Interviewer: The target is the Cys-tRNA(Pro)/Cys-tRNA(Cys) deacylase YbaK from Vibrionaceae: MTSIDTPILSILRDAGIAHRLLPHESEATTILDAATQRGVKPDQLVKSMLLRDMGGQMALACVPGTASVDPKKVRDLLGCRRMTMVDSKHVQSITGYSPGMVTPISVFGMLPIFFDPSLGEFEYINISSGSPMAGVELRFQDLVDFCGPTIADIRRDDETAT

The starting minibinder is: HYETIDDYVRAFAAKMRELGMTPEDALAFLESPEADAGLAEFFGPEIWGALSPAEREEVKDDIFDYVAEEHVLEMERNGELAPYF

This is the structural model for those sequences.
């Protein structure tokens, strides 16, 4: 495992938040691959999606790894129109962060953060470490306490849901 | 034919996706001067003509919502969300 030092890890240390690096053998490119390499369940990964509306308002929407964000639910909560995912190729020009640095920890205080309630079904969850070679595990409640998310239904309904 | 407004909305969004339109492409069209004429042609003048200006804007919002939702699913299928976890 190579030495990993990122702004996300610095934030966690400076805040005194207990956490654990979960190294990868190779760069993880999918939720399932990352979960397998970390030895955790896919739904313990926090999938963070940066959204924007047509006026440049942004939000971070977080769901478990096997869920999808519903942009309509997020725009309804914000009271704005026409909200969409920011493509990873545009993240740096819009935020100044590389894509792997867009996490609830790194964007706290910059934009609204939404957590789907299903994230709270796990005591421990994972976020990006800021490196493709590791995730970082921390307590769900510590993450909530640090970044102060709005907890609301923001995940896509299944087609079989009635 | 028993088609709802939402059926037309979903069909238009599906056409935009079939044409390879990104959410940015869809937004540009929906905000363009050509949007009302294009939607009038697709929905038909009887259905579109019965909509108030506010209802027409809601239709555009609903079209965009379907495009944005499907864009998320496409990015997930293509593995293009890796930086976000």

Designer: All structures and binding outcomes here are computed estimates, and none has been measured.

Interviewer: Does E31I+E57Y+D65Q make the binder stronger or weaker?

Designer: Much weaker, the predictions say. Binder E57 forms salt bridges with target R81 and R82, whereas tyrosine only rests against R81. Q65 still lies against target K72 and R75 and hydrogen-bonds to the backbone of M83, but loses the salt bridge to R75. Position 31 only grazes target R82 either way. Removing acids from beside this basic patch probably hurts.

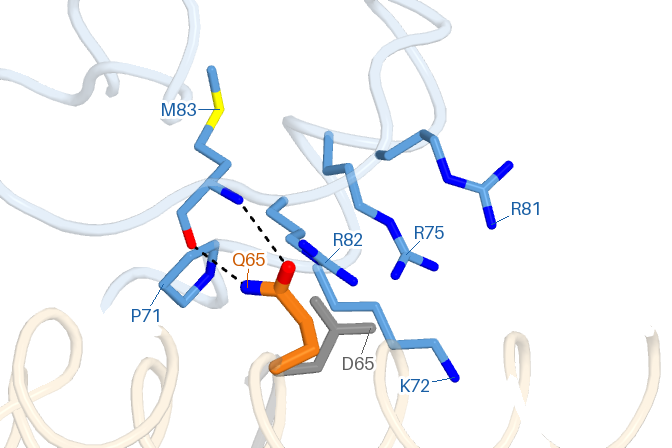
D65Q near target K72, R75 and M83, with the old side chain gray, the new one orange and target residues blue. The close-ups each come from a single predicted structure, whose polar contacts are dashed; the text counts only contacts that most of the models share.

Interviewer: True or false: E76D+G79T boosts affinity.

Designer: False; predicted affinity stays about level, so the starting design remains. The shorter D76 keeps the salt bridge to target K47 and the hydrogen bond to S68. T79 reaches target T30, while binder Y84 loses its contacts with target S48 and V102. Gains and losses may cancel.

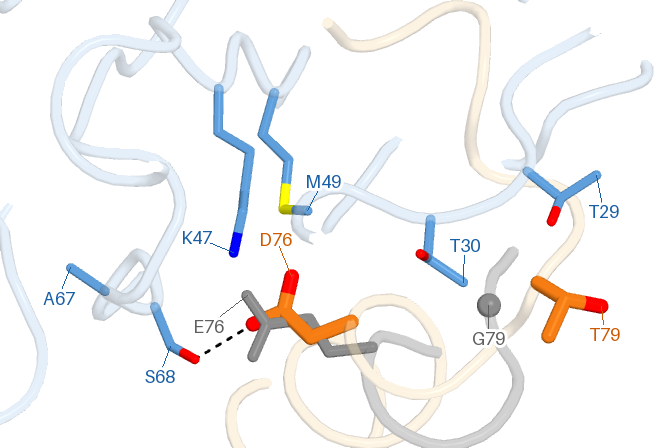
E76D+G79T near target T30, K47 and S68.

Interviewer: Does D61T+L73Q help the binder stick?

Designer: No, modelled binding worsens. Binder D61 pairs with target R81 and R82, but threonine keeps just a hydrogen bond to R82. Q73 adds hydrogen bonds to target S68 and R156, which apparently cannot repay the lost charge pairing.

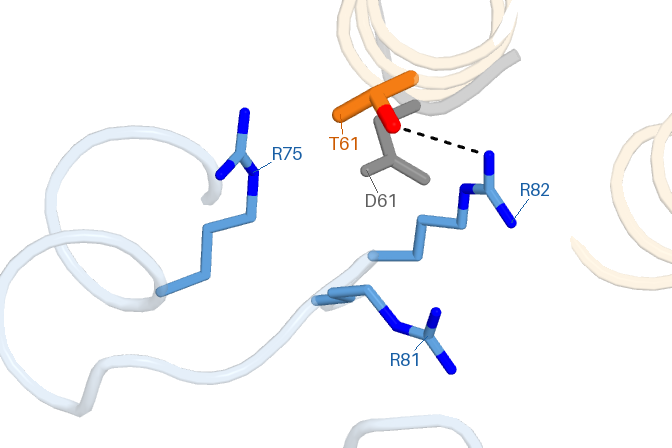
D61T near target R81 and R82.

Interviewer: Should I worry that L27S+A82S might wreck binding?

Designer: No, it is predicted to change little, and it isn't kept. Like the leucine, binder S27 touches target M54, and it swaps packing on R82 for a hydrogen bond. S82 leaves target T29 and only brushes P99. Neither original side chain seems essential.

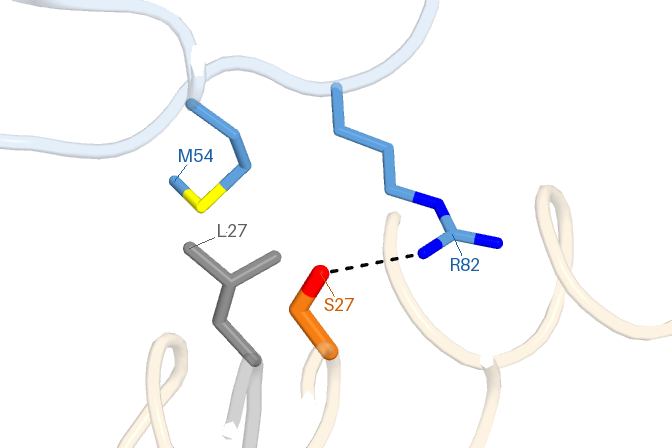
L27S near target M54 and R82.

Interviewer: Is D61E+V72E tolerated without loss of affinity?

Designer: No, predicted affinity falls sharply. No reliable bound structure emerges, so the new contacts are unknown. Binder V72 sits against target M49 and P71, a nonpolar spot where a charge would plausibly be costly. The longer acid at 61 could also disturb the pairing with target R81 and R82.

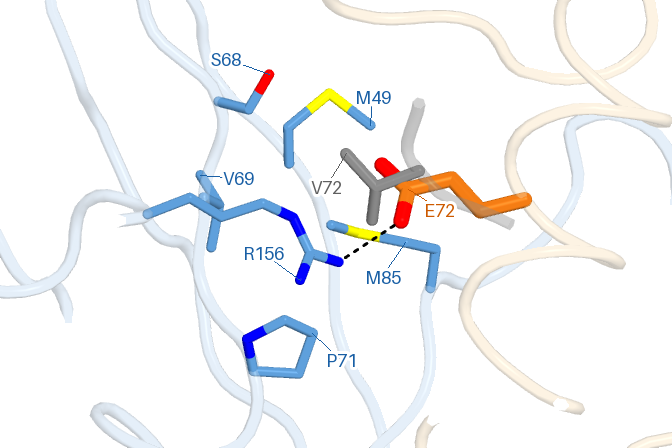
V72E near target M49 and P71.

Interviewer: Stronger or weaker with A68V+M75Q?

Designer: Weaker, by prediction. Binder V68 still meets target P71 and T84, and Q75 still meets target M85. However, binder V72 loses target P71, and binder L81 loses target M49. A branched residue in place of the small alanine may nudge the helix out of position.

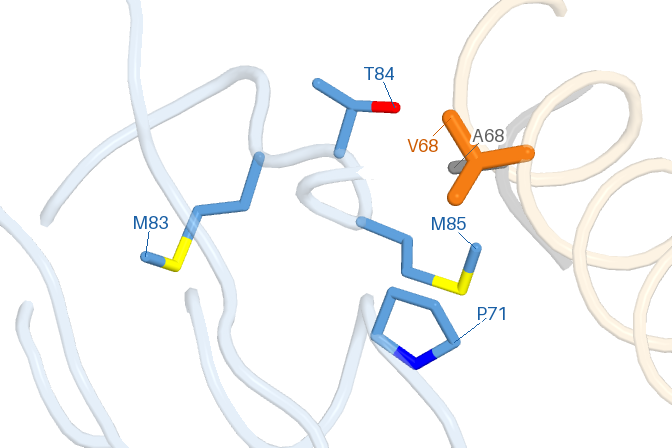
A68V near target P71 and T84.

Interviewer: True or false: L27W+A68Y+Y84Q raises affinity.

Designer: False; computed affinity drops steeply, and the binder has no dependable placement. Tyrosine may be too large for the alanine's spot against target P71 and T84. The mutant also puts a bulky ring where L27 meets target M54 and R82, and removes the ring that rests on target V102. Any of these could contribute.

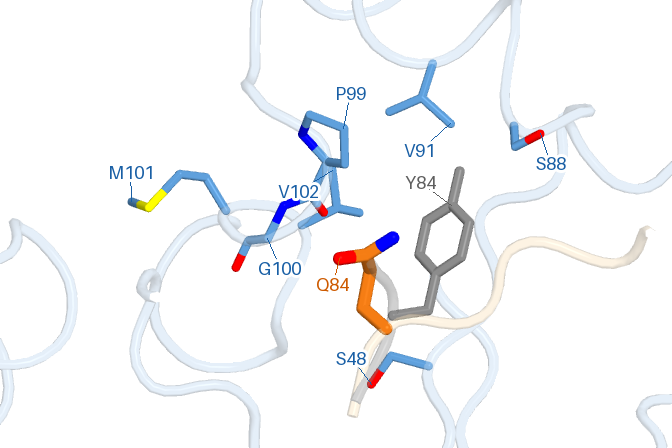
Y84Q near target S48 and V102.

Interviewer: Does E69D+G79F+Y84F improve the grip?

Designer: No, it is expected to bind less well. Binder D69 retains the salt bridge to target R156, and F79 reaches target T30. F84 keeps the backbone hydrogen bond to target S48 and extends its packing to V91 and P99. Binder A68 does lose target P71, but the contacts don't really explain the decline.

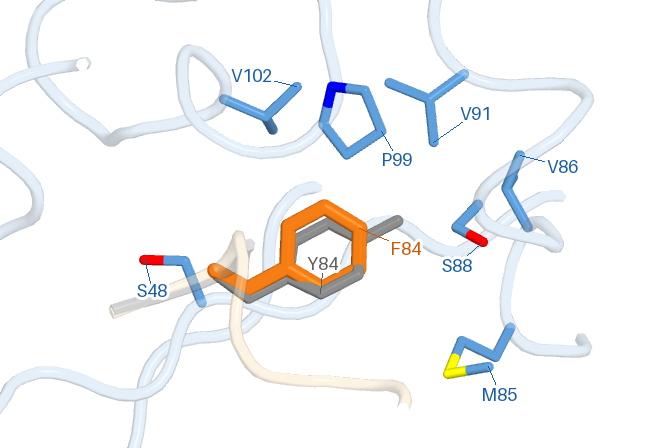
Y84F near target S48, V91, P99 and V102.

Interviewer: Is M75E+F85M a danger to binding?

Designer: No, it should enhance it in the models, and it becomes the best design so far. The binder's new methionine at 85 fills the same hydrophobic site, against target T30, I31, A34 and L45, with a backbone hydrogen bond to S128 replacing one to R38. E75 still rests on target M85, despite the like charge of target D87 nearby. Binder V72 gains target M85, and binder E80 hydrogen-bonds to target S88. Neither substitution can be credited alone.

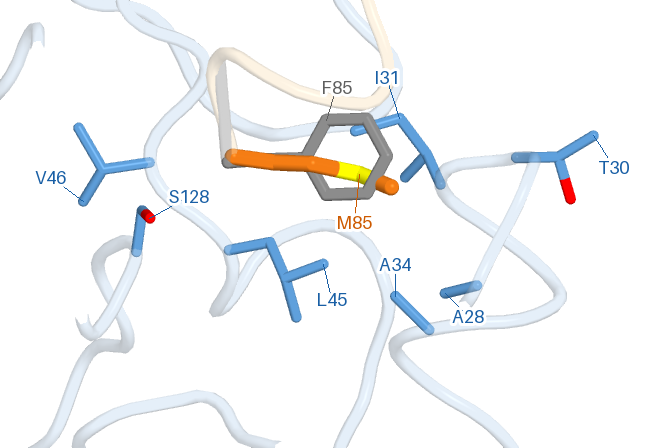
F85M near target T30, I31, A34, L45 and S128.

Interviewer: Can that design tolerate E75K+E76Y?

Designer: No, much of the predicted affinity is lost, and no trustworthy complex forms. Tyrosine cannot reproduce the salt bridge from binder E76 to target K47. Lysine at 75 might look suited to target D87, but it also brings positive charge toward a largely basic surface.

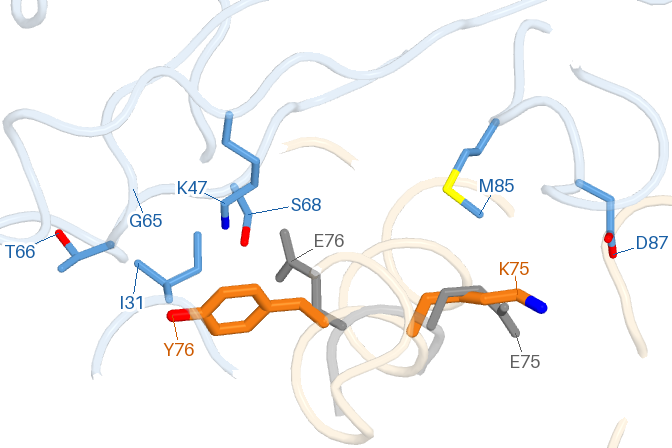
E75K+E76Y near target K47, S68, M85 and D87.

Interviewer: Which word fits H71Y+P83G+M85F, stronger or weaker?

Designer: Stronger, as modelled, making this the best design so far. Binder Y71, like the histidine, lies on target M85 and hydrogen-bonds to D87. G83 gives up proline's packing on target P99, and phenylalanine returns to the hydrophobic site. Elsewhere, binder E24 and E31 gain salt bridges to target K89 and R52, while L27 leaves target M54 and R82. That helix seems to settle differently, which may explain the gain.

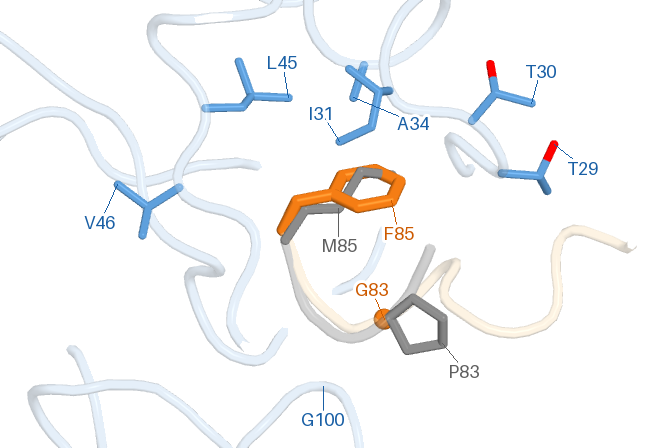
P83G+M85F near target T30, I31, A34, L45 and G100.

Interviewer: True or false: Y71F+G79R strengthens binding.

Designer: False; predicted binding is far weaker. Binder F71 stays on target M85 but lacks the hydroxyl that bonds to D87. R79 pairs with target D87 instead, yet the salt bridges to target K89 and R52 from binder E24 and E31 go, with E24 switching to R52. The hydroxyl may help position the binder, though the arginine could equally be responsible.

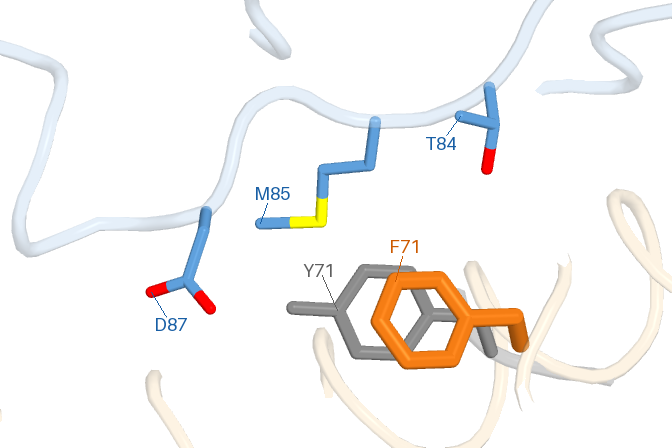
Y71F near target M85 and D87.

Interviewer: Does A68T+E75A make it stick better?

Designer: No, computed binding is much worse. Binder T68 still touches target P71 and T84, and A75 touches target M85, but binder E24 and E31 again lose their pairings with target K89 and R52. Extra bulk at 68 or the missing acid at 75 may shift the fit.

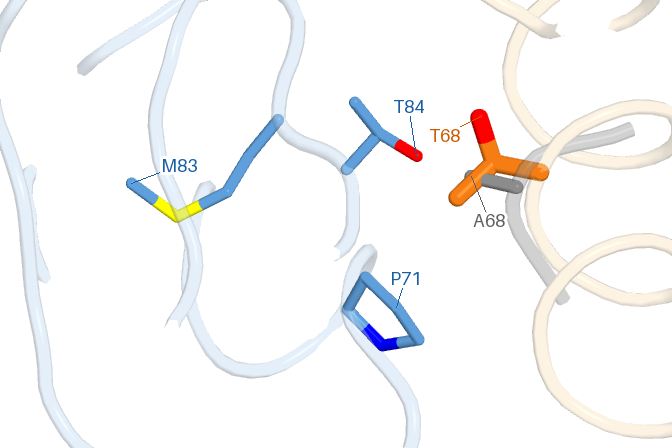
A68T near target P71 and T84.

Interviewer: Should E31R+F64Y worry me?

Designer: Yes, a large loss is predicted. Binder E31 pairs with target R52, whereas arginine there faces the like charge of target R82. Binder F64 nestles against target M54, R82, M83 and T84, but tyrosine keeps only R82, and binder E57 loses its hold on that arginine. Repulsion and a poorly accommodated hydroxyl are both plausible causes.

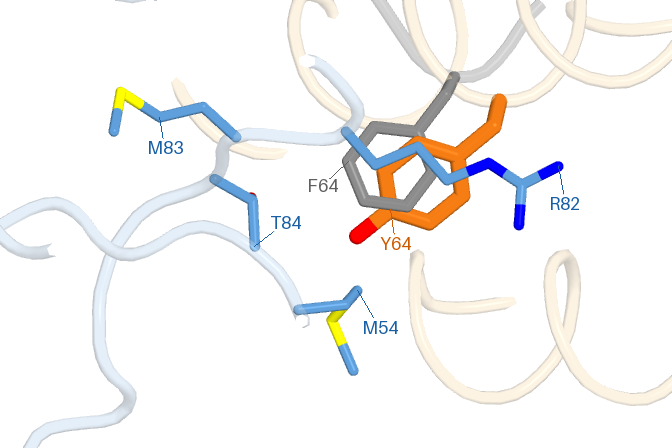
F64Y near target M54, R82, M83 and T84.

Interviewer: Does affinity survive E69Q+E75D?

Designer: Yes, predicted affinity even improves, and this becomes the best design so far. Binder E69 has a salt bridge to target R156 but sits beside the acidic D70. Glutamine gives up that bridge and hydrogen-bonds to D70, probably relieving repulsion, while its backbone bonds to R156. D75 stays on target M85. Binder E57 also gains a salt bridge to target R81, and Y84 regains target V102. Either substitution could drive the gain.

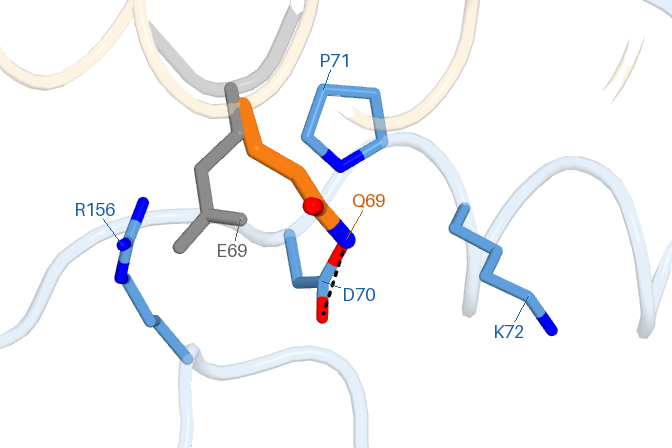
E69Q near target D70 and R156.

Interviewer: And A68M+E80W: stronger or weaker?

Designer: Far weaker in the prediction, so it is dropped. Binder E80 touches target I31 and hydrogen-bonds to its backbone, whereas tryptophan finds no stable partner. M68 reaches beyond target P71 and T84 to M85, but binder E24 loses target K89. The longer side chain may displace the binder.

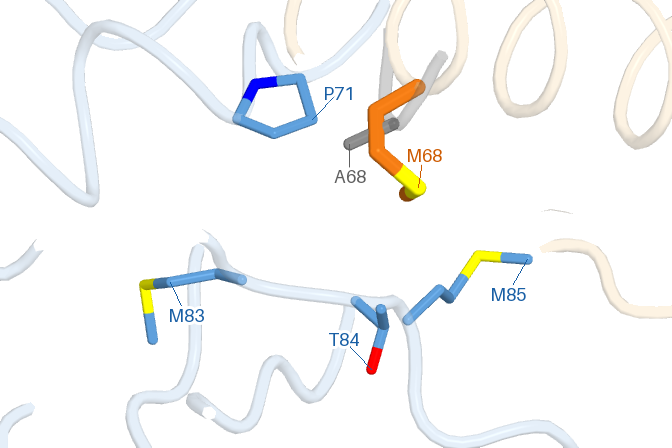
A68M near target P71, T84 and M85.

Interviewer: Which design is best overall?

Designer: The one carrying E69Q+H71Y+M75D+P83G relative to the start. It is predicted to bind far better, with a confidently modelled interface. Its sequence is: HYETIDDYVRAFAAKMRELGMTPEDALAFLESPEADAGLAEFFGPEIWGALSPAEREEVKDDIFDYVAQEYVLEDERNGELAGYF

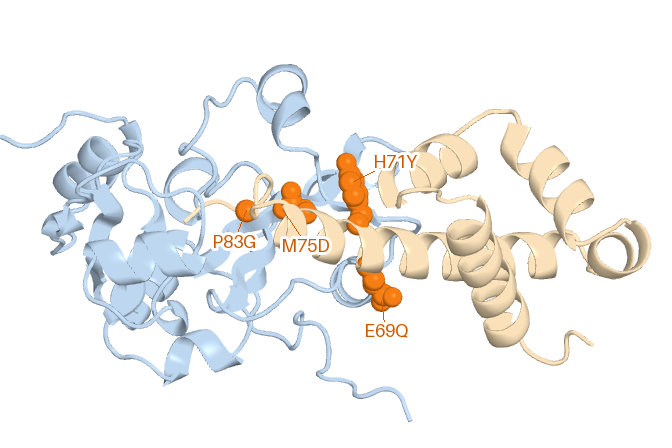
The whole final complex, with the target pale blue, the binder pale orange and side chains that differ from the start as orange spheres.

Interviewer: What does this target want from a binder?

Designer: The predictions favor acids facing its basic residues: binder E57 and D61 at target R81 and R82, D65 at R75, an acid at 76 for K47, and E24 and E31 at K89 and R52. Beside target D70 they lean toward a neutral glutamine at binder 69. Binder 75 does best with an acid, for reasons its contacts leave unclear.

They also favor a snug nonpolar center, with binder F64 on target R82 through T84, A68 on P71 and T84, and V72 on M49, P71 and M85. Binder Y71 combines packing with a hydrogen bond to target D87. In the tail, binder E80 and Y84 bond to the target's backbone, and phenylalanine or methionine at 85 fills the site around target I31 and L45.

They disfavor enlarging binder 68, charging 72, stripping acids from the arginine patch and adding positive residues. Since every mutant combines substitutions, each of these single-position preferences is an inference.